# Editing a minibinder against lumazine-binding protein

The target is lumazine-binding protein from Sphingobacterium: MILNTYLEAVTVGSIDLNKFLFADDFQYSNVNNNDRAGKKEYIKFLKANKGNKYDCRSSYEILSQDGKVCVAKATMAFDNFTRVDYITLNQGKDGWKVSKVETTYP

The starting minibinder: LSGREVEIIIRKKGDLYVVRMDGQENTASLKELQNYLIGQLPFEADAEEIKTLAKALAKEVDEASEKLGEPEVYFPPERVKELLREAKREVARQ

Co-folded model of the target and the binder:
Amino acid sequence: MILNTYLEAVTVGSIDLNKFLFADDFQYSNVNNNDRAGKKEYIKFLKANKGNKYDCRSSYEILSQDGKVCVAKATMAFDNFTRVDYITLNQGKDGWKVSKVETTYP
Amino acid sequence: LSGREVEIIIRKKGDLYVVRMDGQENTASLKELQNYLIGQLPFEADAEEIKTLAKALAKEVDEASEKLGEPEVYFPPERVKELLREAKREVARQ
Repeated sequence: MILNTYLEAVTVGSIDLNKFLFADDFQYSNVNNNDRAGKKEYIKFLKANKGNKYDCRSSYEILSQDGKVCVAKATMAFDNFTRVDYITLNQGKDGWKVSKVETTYP
Repeated sequence: LSGREVEIIIRKKGDLYVVRMDGQENTASLKELQNYLIGQLPFEADAEEIKTLAKALAKEVDEASEKLGEPEVYFPPERVKELLREAKREVARQ
């Protein structure tokens, strides 16, 4: 559910519950250029792209789950390129939240 | 927010654009170029401004390709900033 909500936020531009999706210490990075942002900046980006629908095939797979930490690989496949997000989720007192997203374009 | 210096190199390959930036090379249609740049410039502009930027970049590449086959077109950081500012003004007029 949380991973599906994340993919919907990025690919369809849904902004509902974005505050509740991300941990307070959330960090985004783009691995290719080392661009970085915190929670407020990333949510602002998602809100600014409301309604911009990616024409891609999206999916995810769980890479590891160890106690209160989960790492997933989200793939957004376009016809000619691919975006991959590595997503770290942590379970805290308020449930599971996304604490890190590392975006790459392989 | 971001002080990142962005330079872009693009050439035409058939109906597609081969885009080099941030040490990576990716191939994209025009629509894919829009979405690629939205993801690569997430803190510089909103989606409509980036789509306008992508169209401006593509226009320059298309014009160069009509004259010289498929040359690589270089957009240094100052040119990218200029085109982005123009894109923002264009969107604001809508």

All structures and outcomes here are computed predictions, judged at the binding interface rather than measured.

## Trial 1: E32F/F43T

Q: Verdict on E32F/F43T?

A: Strongly detrimental, by prediction. In the parent, the best design so far, both residues lie in binder helix 1. E32 hydrogen-bonds to the target's D79–N80 backbone, while F43 nestles against target Y28, A37, Y42 and F45. Phenylalanine cannot make those bonds, and threonine offers far less nonpolar surface. The variant has no reliable pose, and either loss could be responsible.

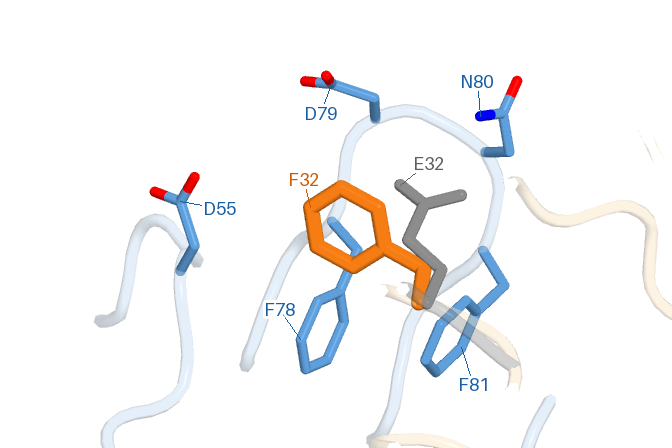
E32F laid onto the parent's pose near target F78–F81, with the old side chain gray, the new one orange and target residues blue. Only one of the repeated predictions is pictured each time, with dashes for its possible hydrogen bonds; the text counts only contacts that most of the models share.

## Trial 2: L1E/R4Q/N26T

Q: Up, down or flat: where does L1E/R4Q/N26T send predicted binding?

A: Sharply down. Binder loop residues L1 and R4 meet target E41 and D35, respectively, while N26 in strand 3 only grazes target F81, Y105 and P106. Putting an acid beside E41 and giving up R4's salt bridge plausibly both hurt, though no dependable pose emerges to check.

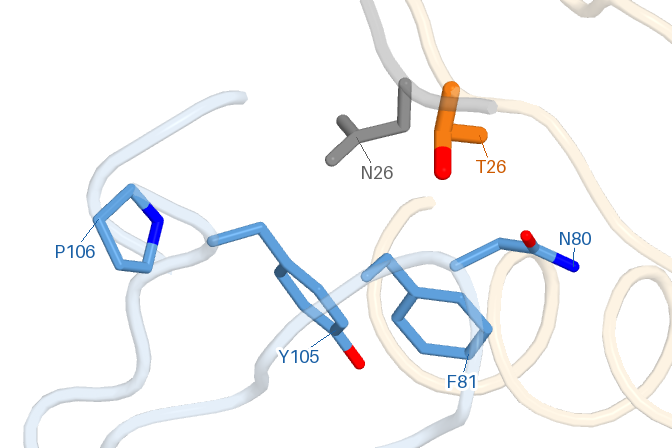
N26T beside target F81, Y105 and P106.

## Trial 3: D22N/E32S/Y36F

Q: Which label fits D22N/E32S/Y36F: beneficial, detrimental or neutral?

A: Detrimental, with a large predicted loss. In the parent, loop residue D22 hydrogen-bonds to target N33, and Y36 in helix 1 rests on target F81 and Y105. Serine is probably too short to replace E32's bonds, but the placement is uncertain and the blame cannot be divided.

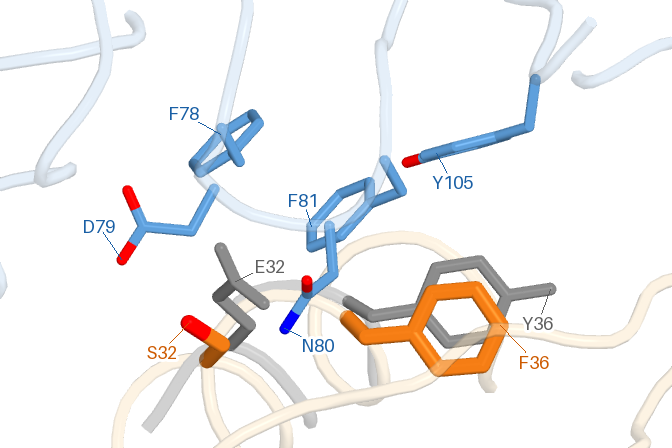
E32S/Y36F near target F78–F81 and Y105.

## Trial 4: D22L/A28T/I38E

Q: What is the verdict on D22L/A28T/I38E?

A: Detrimental in the prediction. Leucine cannot keep D22's hydrogen bond to target N33, and I38E puts a charge where helix 1 meets the target's F45 ring. Binder A28, in strand 3, merely brushes target N80. With no trustworthy pose, the lost bond and new charge remain only suspects.

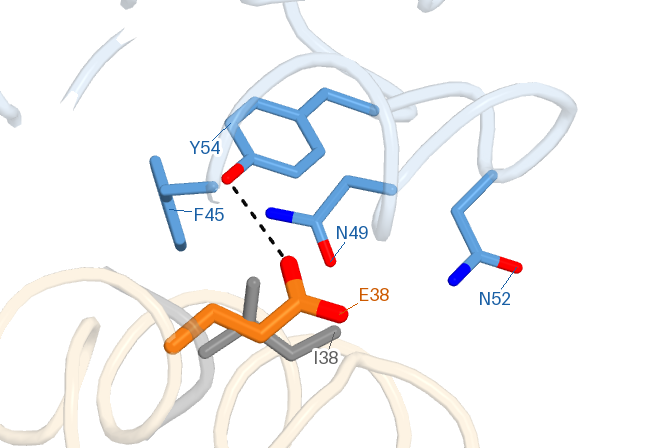
I38E near target F45, N49, N52 and Y54.

## Trial 5: T27W/D46M

Q: Does T27W/D46M move predicted binding up, down or neither?

A: Down. Binder T27, in strand 3, lies against target N80, and loop residue D46 skims target A48 and N49. Tryptophan may be too bulky for threonine's place, but the model cannot position this variant reliably.

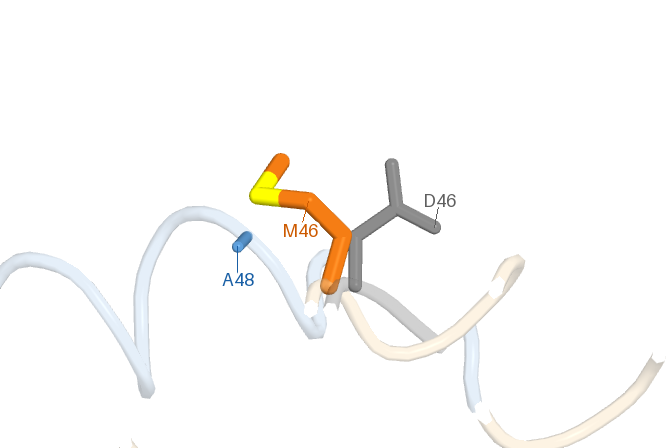
D46M beside target A48.

## Trial 6: G3E/M21Y/N35Q

Q: Choose a label for G3E/M21Y/N35Q: beneficial, detrimental or neutral?

A: Beneficial, with a large predicted gain. In helix 1, N35 hydrogen-bonds to target N52. The longer Q35 instead reaches the backbone of target K53 and D55, still lying against Y54 and F78. Binder I38 also shifts from target F45 to N49. Positions 3 and 21 make no steady contact before or after, so glutamine's reach is the likeliest explanation, though it is not isolated. This variant becomes the parent.

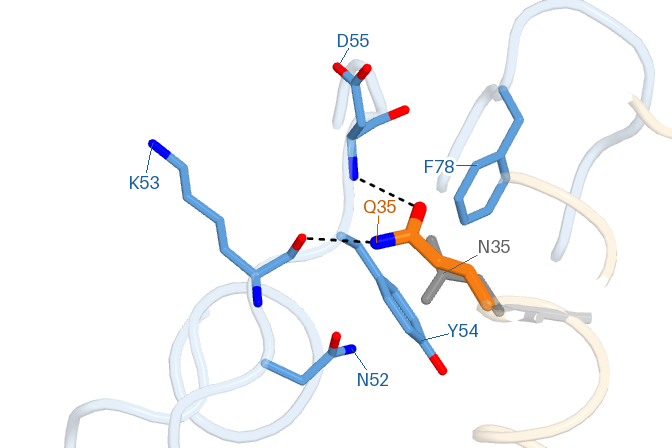
N35Q among target N52–D55 and F78.

## Trial 7: Q35L/I38T/L41M

Q: Verdict on Q35L/I38T/L41M?

A: Neutral, as predicted binding hardly moves. Along helix 1, L35 keeps the packing on target Y54 and F78 but loses glutamine's hydrogen bonds. T38 adds a bond to target N52, and M41 extends leucine's contact with target Y28 and F45 to A37 and Y42. Gains may offset losses, and the parent stays.

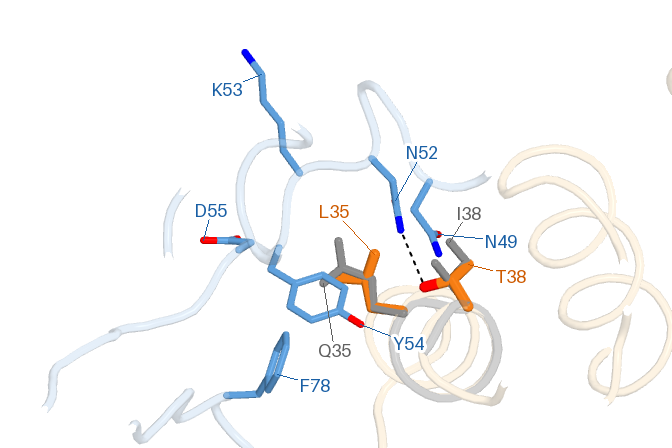
Q35L/I38T near target N49, N52–D55 and F78.

## Trial 8: L16W/E32D/I38V

Q: Up, down or flat for L16W/E32D/I38V?

A: Far down in predicted binding. L16W adds bulk where strand 2 meets target N80, and I38V trims a side chain touching target N49 and N52. E32D keeps the charge but shortens the reach toward the target's D79–N80 backbone. Length may therefore matter, although the other edits and an unresolved pose leave this open.

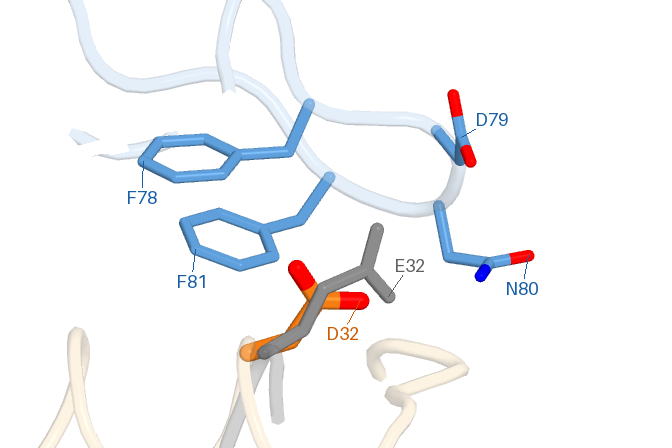
E32D laid onto the parent's pose beside target F78–F81.

## Trial 9: R20K/G39D/P42K

Q: Is R20K/G39D/P42K beneficial, detrimental or neutral?

A: Predicted to be strongly detrimental. Binder R20, in strand 2, has no steady target contact. In helix 1, G39 sits just within reach of target F45, Y54, R83 and Y105, and P42 grazes target D35. No convincing pose forms, perhaps because the new charges crowd a largely aromatic surface.

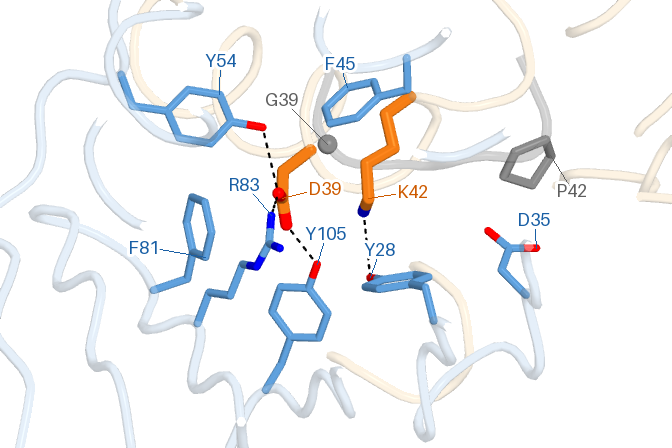
G39D/P42K near target Y28, D35, F45, Y54, R83 and Y105.

## Trial 10: L1Y/T27S/I38T

Q: And the verdict on L1Y/T27S/I38T?

A: Strongly detrimental in the model. Binder position 1 remains marginal to the interface, while serine, lacking threonine's methyl, loosens the packing on target N80. T38 gains a hydrogen bond to target N52 but loses the backbone bond to N49. I38T also appears in neutral trial 7, so it is hard to blame alone, and these small changes do not fully explain the drop.

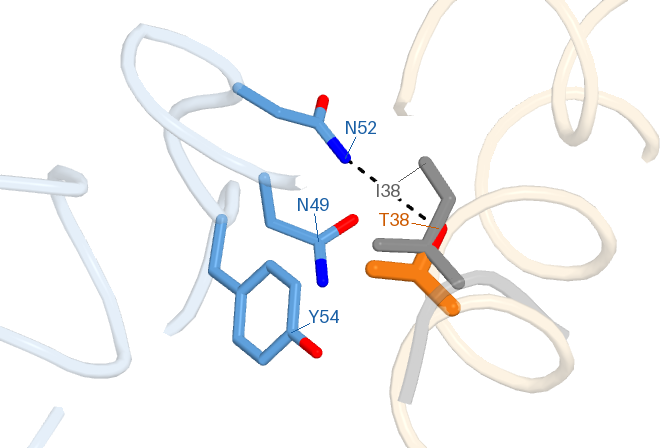
I38T beside target N49, N52 and Y54.

## Trial 11: D22N/Q35Y

Q: With D22N/Q35Y, is predicted binding up, down or flat?

A: Down. Binder N22 trades the hydrogen bond to target N33 for one to the N32 backbone. Y35 still packs on target Y54 and F78 and bonds to the K53 backbone, but loses the bond to D55. Contacts shift at binder Q24, N26 and I38 too, suggesting that the bulkier ring may disturb the wider fit.

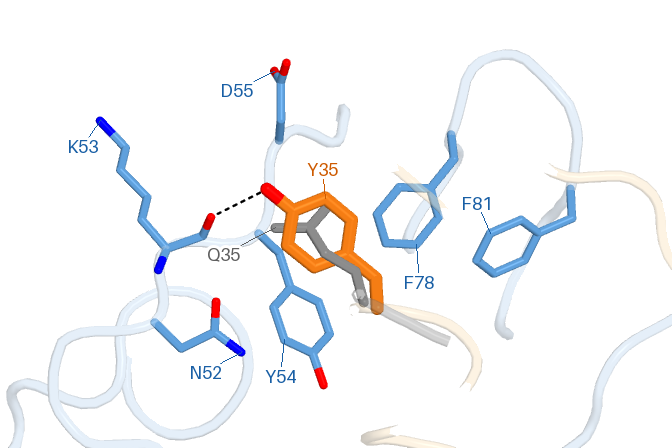
Q35Y among target N52–D55, F78 and F81.

## Trial 12: D22E/P42L/A45G

Q: Which label suits D22E/P42L/A45G: beneficial, detrimental or neutral?

A: Beneficial, by prediction. Where binder P42 only grazes the target, leucine settles against target Y28, Y42 and F45, a natural home for a nonpolar side chain. Binder E22 still touches target N33 without aspartate's hydrogen bond, and neighboring Y21 now bonds there. A45G removes a faint loop contact with target A48. The leucine is a plausible source of the gain, and all three edits enter the parent.

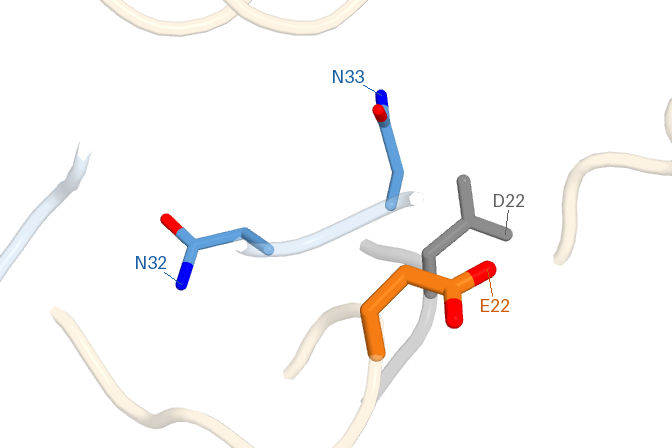
D22E beside target N32 and N33.

## Trial 13: N26Q/D46T

Q: Verdict on N26Q/D46T?

A: Beneficial in the prediction. Binder Q26 keeps asparagine's contact with target F81 and adds a hydrogen bond to the P106 backbone, probably through its extra length. T46, like the aspartate, only skims target A48 and N49, although removing a charge could contribute. Binder L16 loses its packing on target N80, but this variant becomes the parent.

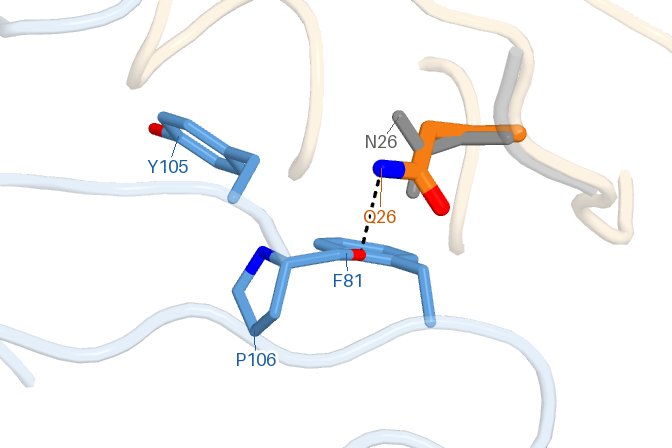
N26Q near target F81, Y105 and P106.

## Trial 14: L1I/L42F/F43Y

Q: Does L1I/L42F/F43Y take predicted binding up, down or nowhere?

A: Steeply down. Binder I1 gains a backbone bond to target R36, and F42 keeps leucine's aromatic partners. Y43 hydrogen-bonds to target R36 and E41 but gives up phenylalanine's packing on Y28, A37 and F45. Binder Q24 also loses its bond to target Y105. The new polar contacts apparently fail to repay what is lost.

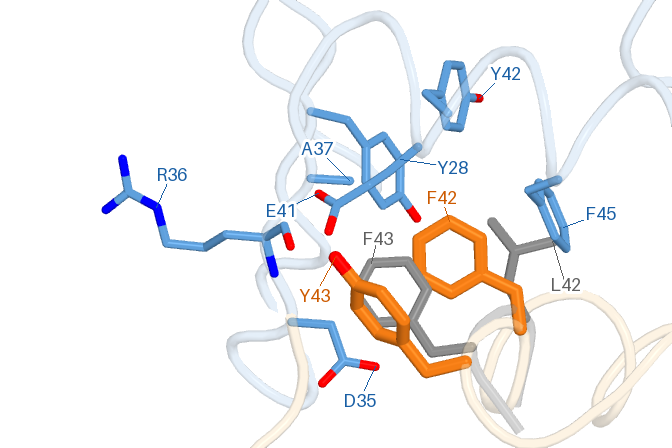
L42F/F43Y among target Y28, D35–A37, E41, Y42 and F45.

## Trial 15: E32H/Q35L

Q: Beneficial, detrimental or neutral: which describes E32H/Q35L?

A: Detrimental, by a wide predicted margin. Leucine gives up Q35's bonds to the target's K53 and D55 backbone, and histidine is a poor mimic of the E32 carboxylate at target D79 and N80. No reliable pose results. Since Q35L is tolerated in trial 7, with different companions, suspicion falls mainly on E32H.

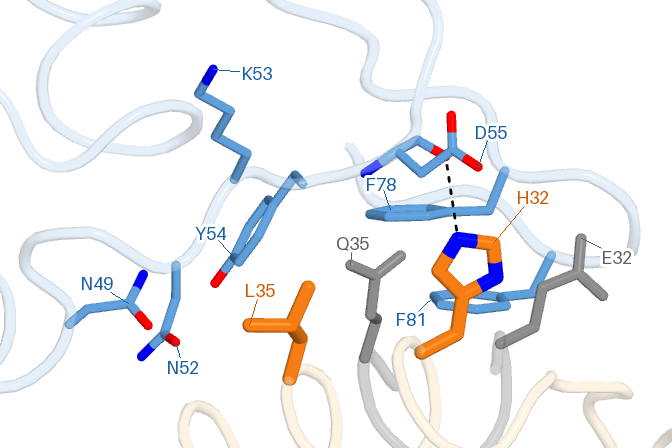
E32H/Q35L near target N52–D55, F78 and F81.

## Trial 16: Y21W/Y36F/A47V

Q: What verdict does Y21W/Y36F/A47V earn?

A: Strongly detrimental, as modelled. The edits replace the strand 2 tyrosine that bonds to target N33, strip the hydroxyl from binder Y36, and enlarge A47, where helix 2 sits against target N49 and N52. Branched valine may crowd that spot, but the pose is too uncertain to tell.

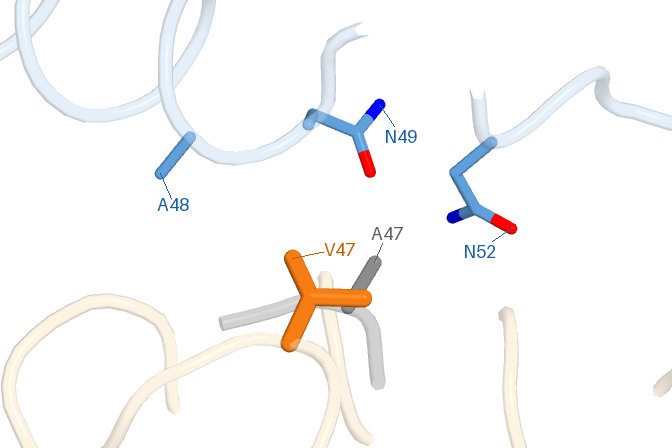
A47V beside target A48, N49 and N52.

## Trial 17: S2T/Y36F/K51E

Q: Up, down or flat: how does S2T/Y36F/K51E affect predicted binding?

A: Sharply down. Binder positions 2 and 51 have no steady target contact before or after, and F36 still packs on target F81 and Y105. Binder Q24 loses its bond to the Y105 backbone, but the contacts explain little. Every variant carrying Y36F fares badly, hinting that the hydroxyl matters, though it is never tested alone.

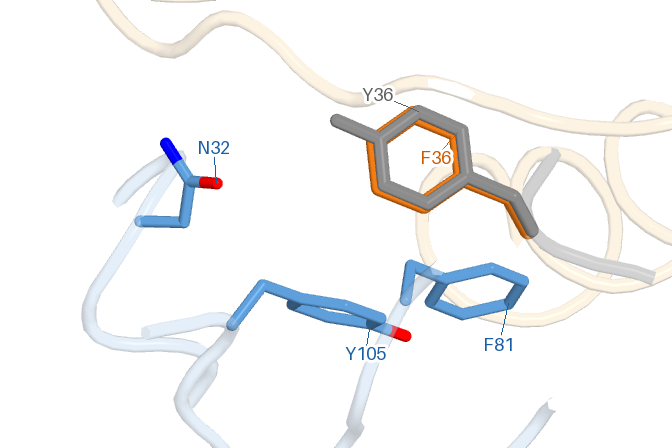
Y36F near target N32, F81 and Y105.

## The best design

The design from trial 13 ranks best, with a confidently modelled interface and far better predicted binding than the start. It carries G3E/M21Y/D22E/N26Q/N35Q/P42L/A45G/D46T.

Final sequence: LSEREVEIIIRKKGDLYVVRYEGQEQTASLKELQQYLIGQLLFEGTAEEIKTLAKALAKEVDEASEKLGEPEVYFPPERVKELLREAKREVARQ

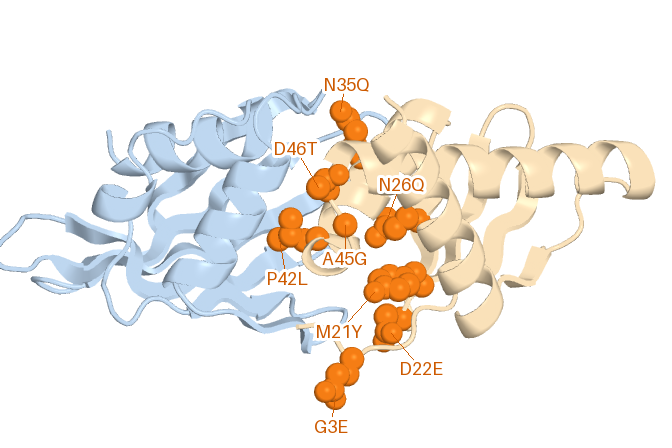
The final complex, with the target pale blue, the binder pale orange and the changed side chains as orange spheres.

## What this target wants

The predictions favor a binder whose helix 1 combines nonpolar packing with hydrogen bonds to the target's backbone. Binder L42 and F43 cover the patch around target Y28 and F45, and Y36 rests on target F81 and Y105. Binder E32 bonds to target D79 and N80 despite the nearby like charge, and every variant replacing it loses a reliable pose.

Glutamine is favored at binder positions 35 and 26, where it reaches the backbone of target K53 and D55, and of P106, respectively. Around this core, binder R4 and K31 form salt bridges with target D35 and D55, while Y21 and Q40 bond to the target's asparagines between N30 and N33. Small A47 fits against target N49.

The predictions argue against replacing binder E32, T27 or Y36, making F43 more polar, or adding charge at positions 38, 39 and 42. Because the edits always come in groups, each of these preferences remains an inference.